The target is a DUF488 family protein from Gammaproteobacteria.

Target sequence: MKHKIAIKWIYAAKDEQDGTRILVDRILPHGRDLHDLGVHTWYQQASPSTALKRQLTKGQLDWKNFAHSYREELHQQPKKLLALMEVAEQGNLTLLTADREPEQSWLPLLKDLLEARIKNIATSRSSH

Starting minibinder sequence: MSPEEIAKAFEKTLEEYKKQGKSSNDAQGLYLRVLQDSVDDNPEHEKLRKKIAKQLKKFLKEN

This is the structural model for those sequences.
Amino acid sequence: MKHKIAIKWIYAAKDEQDGTRILVDRILPHGRDLHDLGVHTWYQQASPSTALKRQLTKGQLDWKNFAHSYREELHQQPKKLLALMEVAEQGNLTLLTADREPEQSWLPLLKDLLEARIKNIATSRSSH
Amino acid sequence: MSPEEIAKAFEKTLEEYKKQGKSSNDAQGLYLRVLQDSVDDNPEHEKLRKKIAKQLKKFLKEN
């Protein structure tokens, strides 16, 4: 993959290599202007559904089953992922979250899905 | 706003971005913002997505 996909806390220091900086949370953090934080836009469509996140929060799902269901949600609505893939093919993409520990959030699941889809498309184009 | 009007507005905004010296990252952000409510299976939205993706790629190639 020519470009990188990174995960950052929204308040972490900006880096020129971040490329396009996209907040992916479903709920917008309060108290700060996204422009002042260097966020290029807010894109909530790839986040876990409210129902799925509630099941995790209420302890009705463990992490393994949450991750499975989240991947299935995006599989059922693949165009939500394709929009982010288009951006990632044009340059570096940094996925931003208000979660202080981004690597322990749901964002690694999104990053892995994006990387897997981009790799799969690149392989298919090579075979043709 | 109709898909056709959205696509024309997107193109006009990209021309303003060019005049203002906005970055490729700004254009990518605008793309996702405009597309956000059109990432479903609606045929009109699919037509819109393809058109604005083409406009974006042209802008990135030229700038």

Every structure and outcome here is computed, so the verdicts reflect predictions rather than measured binding.

Step 1. In the binder's helix 3, Lys57 forms a salt bridge with target Glu86, and Leu60 packs against target Gln90. What do K57Q and L60A do together?

Prediction: The variant is about level with the parent sequence, the best design so far, which is kept. Gln57 only grazes Gln90 and Ala60 loses steady contact. Binder Arg49 now lies against target Leu82 and Glu86, perhaps compensating.

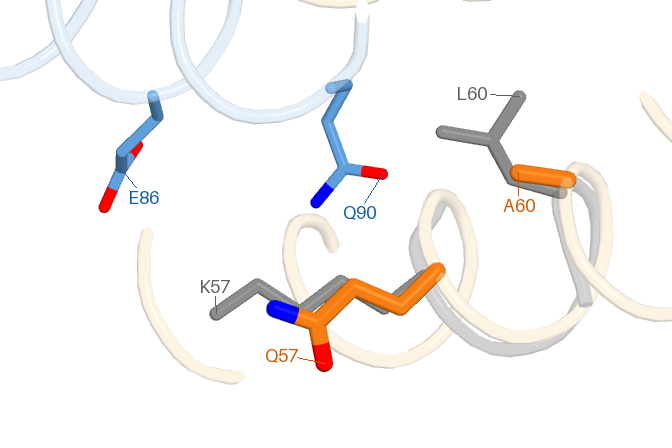
K57Q and L60A near target Glu86 and Gln90, with old side chains gray, new ones orange and target residues blue. These views use one predicted model apiece and draw its polar contacts as dashes; the discussion ignores those that don't recur across predictions.

Step 2. Binder Gly29, in helix 2, brushes target Thr20, His40 and Thr41, while Ala53, in helix 3, brushes target Glu86. How does G29N with A53Y fare?

Prediction: It scores far below the parent sequence and is dropped. No reliable bound structure emerges. Either larger side chain might crowd the interface.

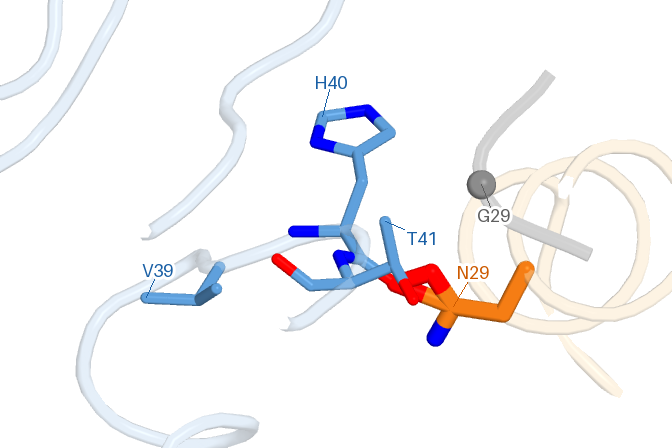
G29N beside target Val39, His40 and Thr41.

Step 3. Binder Asp41, in a loop, makes a salt bridge with target Lys79. What happens when D41S accompanies G29I, at the glycine near target His40?

Prediction: Predicted affinity falls sharply, again without a trustworthy complex, and the pair is discarded. Both Gly29 replacements may need more room than there is, though neither is tested alone.

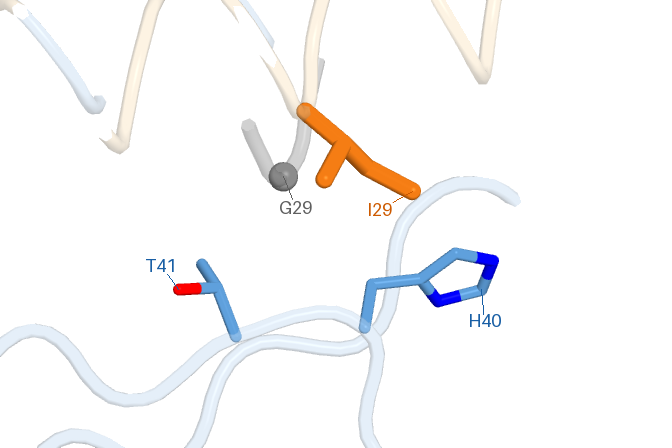
G29I beside target His40 and Thr41.

Step 4. Binder Leu32, in helix 2, nestles among target Ile22, Thr41, Tyr43, Ala83, Leu84 and Val87. What is the effect of L32W?

Prediction: The edit is expected to hurt badly, so leucine stays. The variant cannot be placed on the target with confidence. This largely hydrophobic pocket probably fits leucine too snugly to admit an indole ring.

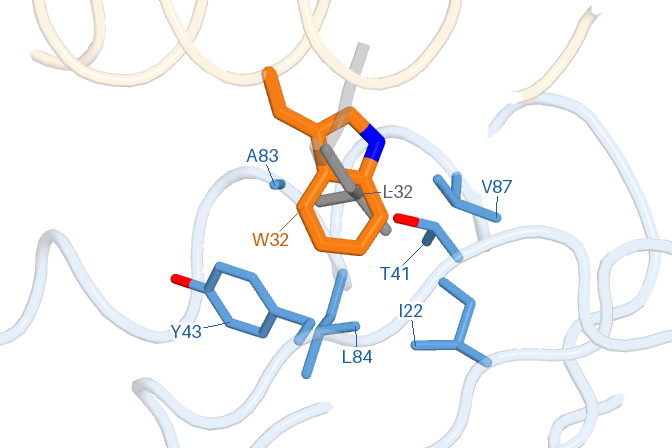
L32W amid target Ile22, Thr41, Tyr43, Ala83, Leu84 and Val87.

Step 5. Target Lys79 pairs with binder Asp41 and also touches the like-charged Arg49 of binder helix 3. How do D41L and R49I compare?

Prediction: They underperform in silico and are set aside. Leu41 rests against Lys79, while Ile49 hardly reaches it. Losing the salt bridge may outweigh any relief from repulsion.

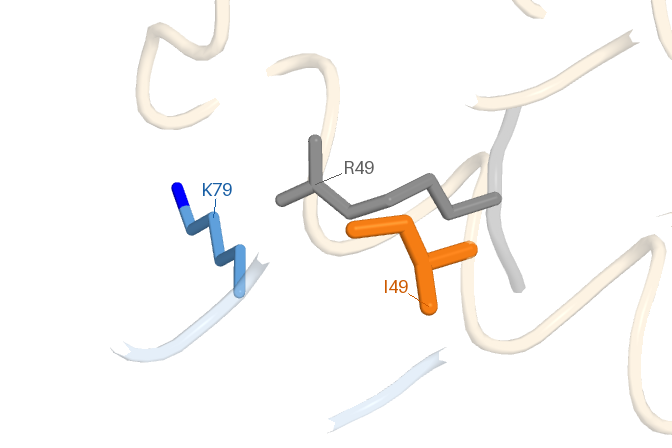
R49I near target Lys79.

Step 6. Binder Tyr31, in helix 2, lies against target Glu86 and Val87, and Glu46, in helix 3, skims target Lys79. What follows from Y31R with E46R?

Prediction: Predicted affinity is much lower, and the parent sequence stands. Arg31 forms a salt bridge with Glu86 but leaves Val87, and Arg46 has no lasting contact. Reversing a charge near Lys79 could be costly, but the two effects cannot be separated.

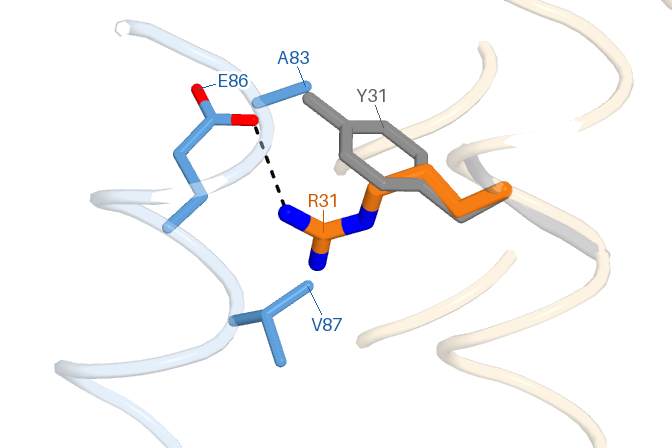
Y31R near target Ala83, Glu86 and Val87.

Step 7. What does Y31K alone do at that tyrosine beside target Glu86 and Val87?

Prediction: Predicted affinity holds roughly steady, and tyrosine is retained. Lys31 makes a salt bridge with Glu86, which may offset the lost ring packing. A positive charge here is therefore unlikely to explain step 6 by itself.

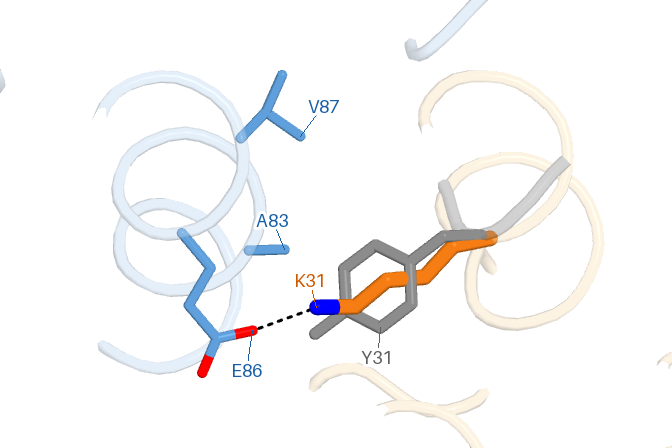
Y31K near target Ala83, Glu86 and Val87.

Step 8. Binder Gln36, in helix 2, hydrogen-bonds to the backbone of target Trp42 and Gln44 and leans on Tyr43 and Gln45. How does Q36F fare with R49Y, which replaces the arginine beside target Lys79?

Prediction: The pair scores well below the parent sequence and is rejected. Phe36 lies along Tyr43, Gln44 and Gln45, Tyr49 scarcely meets Lys79, and binder Val39 loses target Gln45 and Lys80. A phenyl ring cannot replace the amide's hydrogen bonds, a plausible part of the cost.

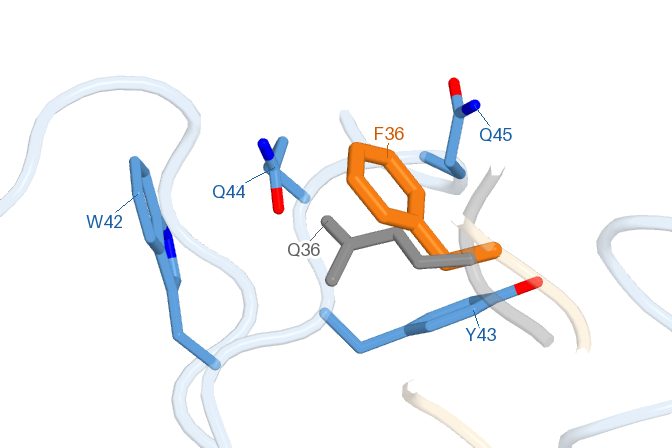
Q36F beside target Trp42, Tyr43, Gln44 and Gln45.

Step 9. In the binder's loop, Val39 touches target Gln45, Lys79 and Lys80, near the salt bridge from Asp41 to Lys79. What do V39I and D41N do?

Prediction: Predicted affinity falls, and neither edit is kept. Ile39 additionally reaches target Tyr43, while Asn41 offers Lys79 only a hydrogen bond. As in steps 3 and 5, the missing negative charge is a suspect.

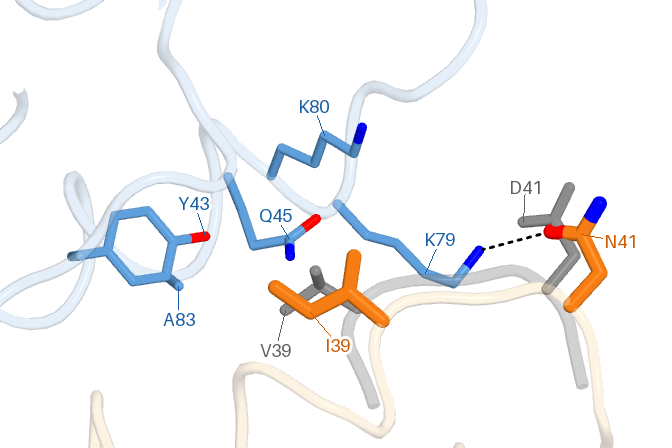
V39I and D41N near target Tyr43, Gln45, Lys79, Lys80 and Ala83.

Step 10. Binder Arg33, in helix 2, grazes target Thr41 and Trp42, and Leu60 rests on target Gln90. What comes of R33N with L60I?

Prediction: This variant outperforms in silico and becomes the parent sequence. Asn33 just brushes Thr41, and Ile60 stays on Gln90. Binder Arg49 escapes the like charge of target Lys79 and settles against Leu82 and Glu86, so the benefit may be indirect.

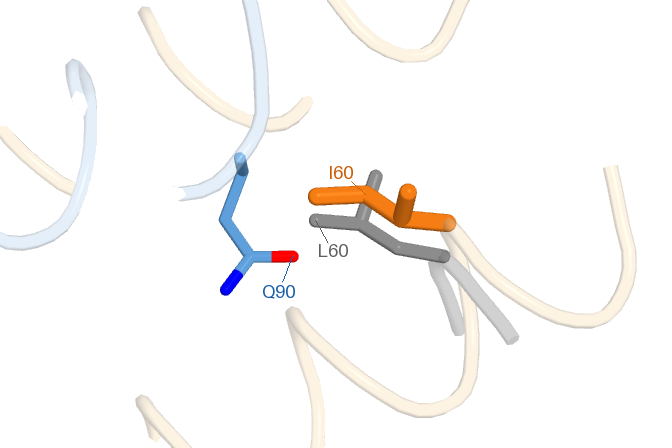
L60I beside target Gln90.

Step 11. Binder Tyr31 now hydrogen-bonds to target Glu86 as well as packing against it. How does Y31D fare?

Prediction: Predicted affinity drops steeply, and the edit is discarded. No dependable complex is found. Aspartate would put a negative charge beside Glu86, and the likely repulsion fits the earlier tolerance of lysine.

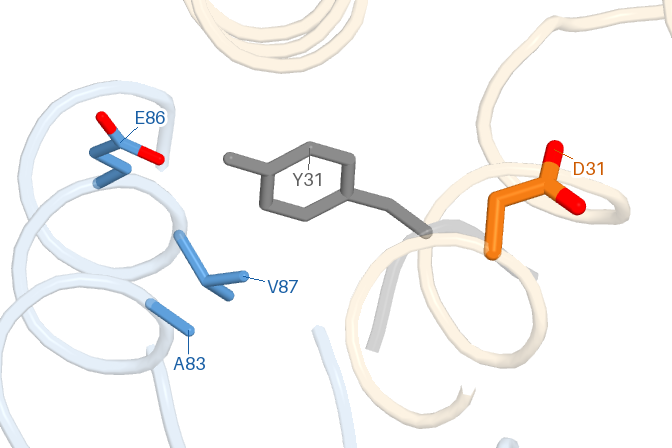
Y31D, overlaid on the earlier design's pose, near target Ala83, Glu86 and Val87.

Step 12. Binder Asn33 has only slight contact with target Thr41. What does the reversal N33R do?

Prediction: The two designs are about even, so Asn33 remains. Arg33 likewise only skims Thr41. This points to L60I as the main source of the gain in step 10.

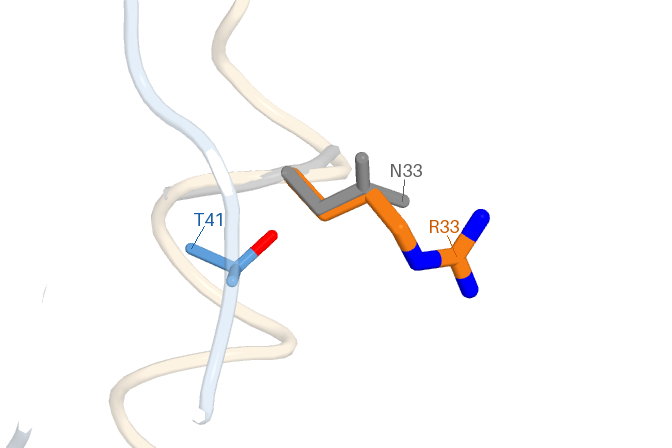
N33R near target Thr41.

Step 13. Binder Gln36 still bonds to the backbone of target Trp42 and Gln44, while Arg49 now touches target Leu82 and forms a salt bridge with Glu86. What about Q36L with R49H?

Prediction: Predicted affinity is lower, and the parent sequence is unchanged. Leu36 packs along target Tyr43, Gln44 and Gln45, with a backbone hydrogen bond to Gln45, and His49 touches Ala83. These contacts apparently fail to repay the polar ones lost, even with binder Lys57 bridging to Glu86.

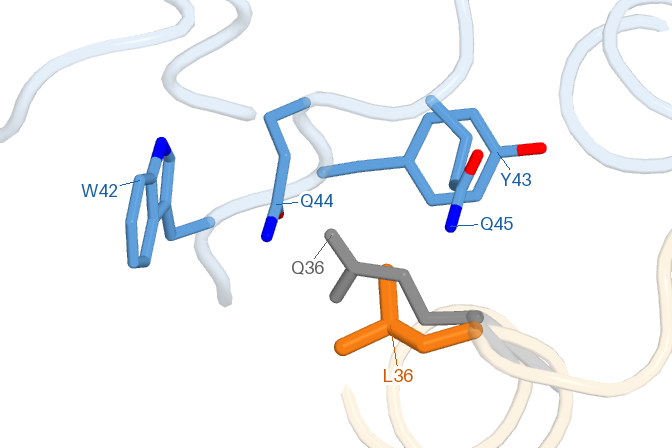
Q36L beside target Trp42, Tyr43, Gln44 and Gln45.

Step 14. Binder Ala53, in helix 3, hardly reaches target Glu86. What is the effect of A53F?

Prediction: The edit is expected to help and joins the parent sequence. Phe53 lies across target Glu86 and Gln90, and binder Gln28 gains contact with Gln90. The ring probably fills space that alanine leaves empty. That makes G29N the likelier culprit in step 2, although tyrosine here is never tested alone.

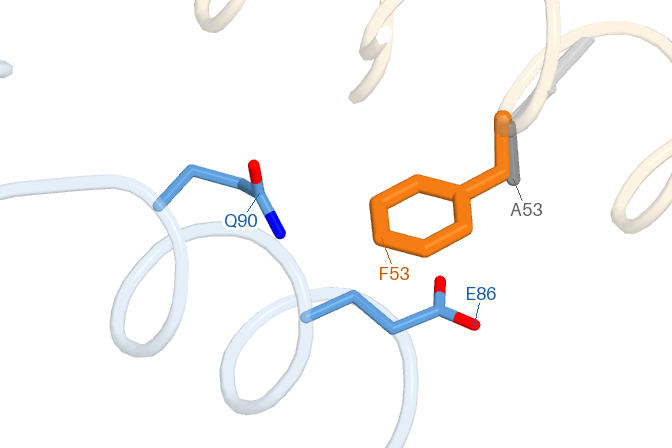
A53F beside target Glu86 and Gln90.

Step 15. Binder Ala9, in helix 1, has no regular contact with the target. What does A9L do?

Prediction: Predicted affinity is essentially unchanged, and alanine is kept. Leu9 also stays clear of the target, so its extra bulk presumably adds nothing to the interface.

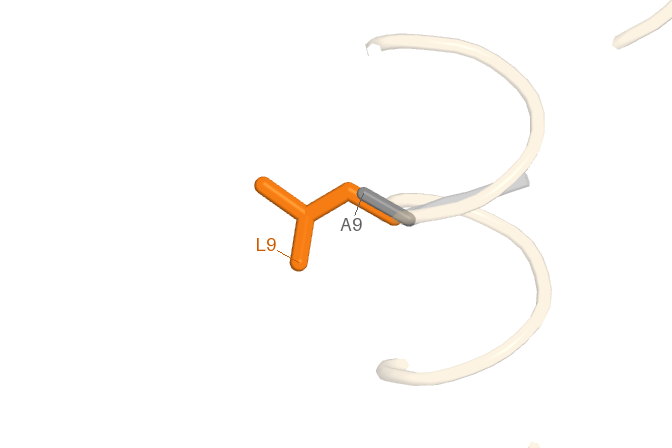
A9L, with no target residue close enough to draw.

Step 16. In binder helix 2, Asp26 grazes target His40, while Tyr31 hydrogen-bonds to target Glu86 and packs against it and Val87. How do D26E and Y31F fare?

Prediction: They roughly tie with the parent sequence and are not adopted. Glu26 remains marginal to His40, and Phe31 keeps only Val87. The tyrosine's hydrogen bond seems dispensable.

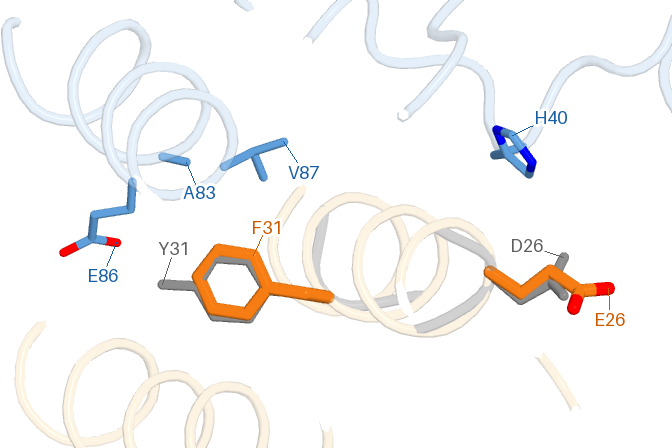
Y31F and D26E near target His40, Ala83, Glu86 and Val87.

Step 17. Binder Asn25, in helix 2, hydrogen-bonds to target Thr20 and to the backbone of Gly19 and Thr20, and touches both along with His40. What happens with N25I?

Prediction: The variant scores below the parent sequence, so asparagine stays. Ile25 touches the same residues without the hydrogen bonds, which probably explains the decline. Binder Gln28 gains a hydrogen bond to Thr20 but loses its bond to the backbone of target Val87 and its packing on Thr20 and Gln90.

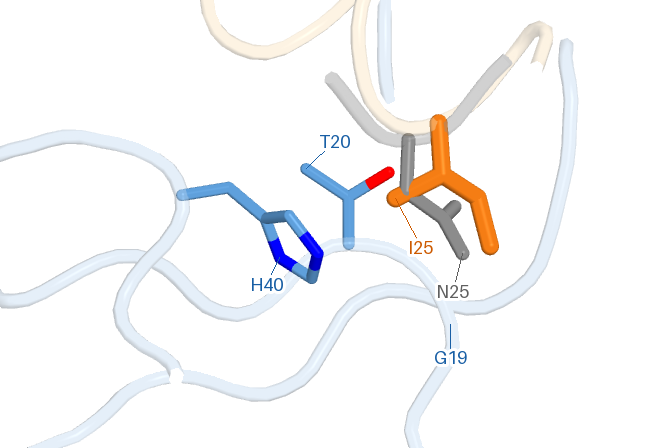
N25I beside target Gly19, Thr20 and His40.

Step 18. Binder Gln20, in helix 1, makes no persistent target contact. What does Q20E do?

Prediction: Predicted affinity barely moves, and the edit is left out. Glu20 finds no target partner either, so its charge likely matters little.

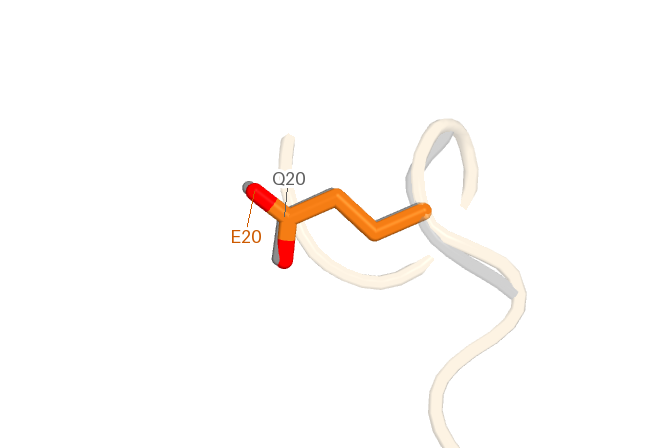
Q20E, with no target residue near enough to show.

The best design overall carries R33N, A53F and L60I. It outperforms the starting design in silico, and its interface is predicted with confidence.

Final sequence: MSPEEIAKAFEKTLEEYKKQGKSSNDAQGLYLNVLQDSVDDNPEHEKLRKKIFKQLKKFIKEN

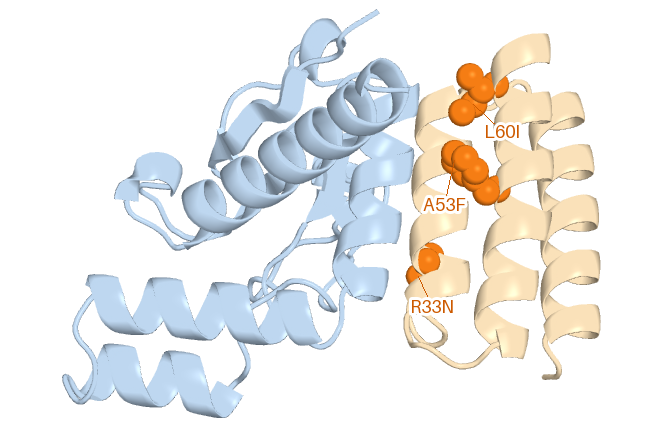
The final complex, with the target pale blue, the binder pale orange and side chains that differ from the start as orange spheres.

Against this target, the predictions favor a leucine-sized side chain at binder position 32, in the pocket around target Ile22, Tyr43 and Val87, flanked by amides at binder positions 25 and 36 that hydrogen-bond to the backbone of target loops. Binder Gln28 and Val39 extend that surface. Along the target helix bearing Glu86 and Gln90, they favor phenylalanine at binder position 53 and isoleucine at 60, with Arg49 pairing with Glu86. Acidic binder residues near target Lys79 also appear useful: Asp41 makes that salt bridge at the start and Glu46 in the final design. Binder position 31 accepts tyrosine, phenylalanine or lysine.

The predictions weigh against tryptophan at binder position 32, aspartate at 31 and isoleucine at 25. They also discourage enlarging Gly29, making position 36 hydrophobic or removing the charge at 41 or 46, though that evidence comes only from paired edits.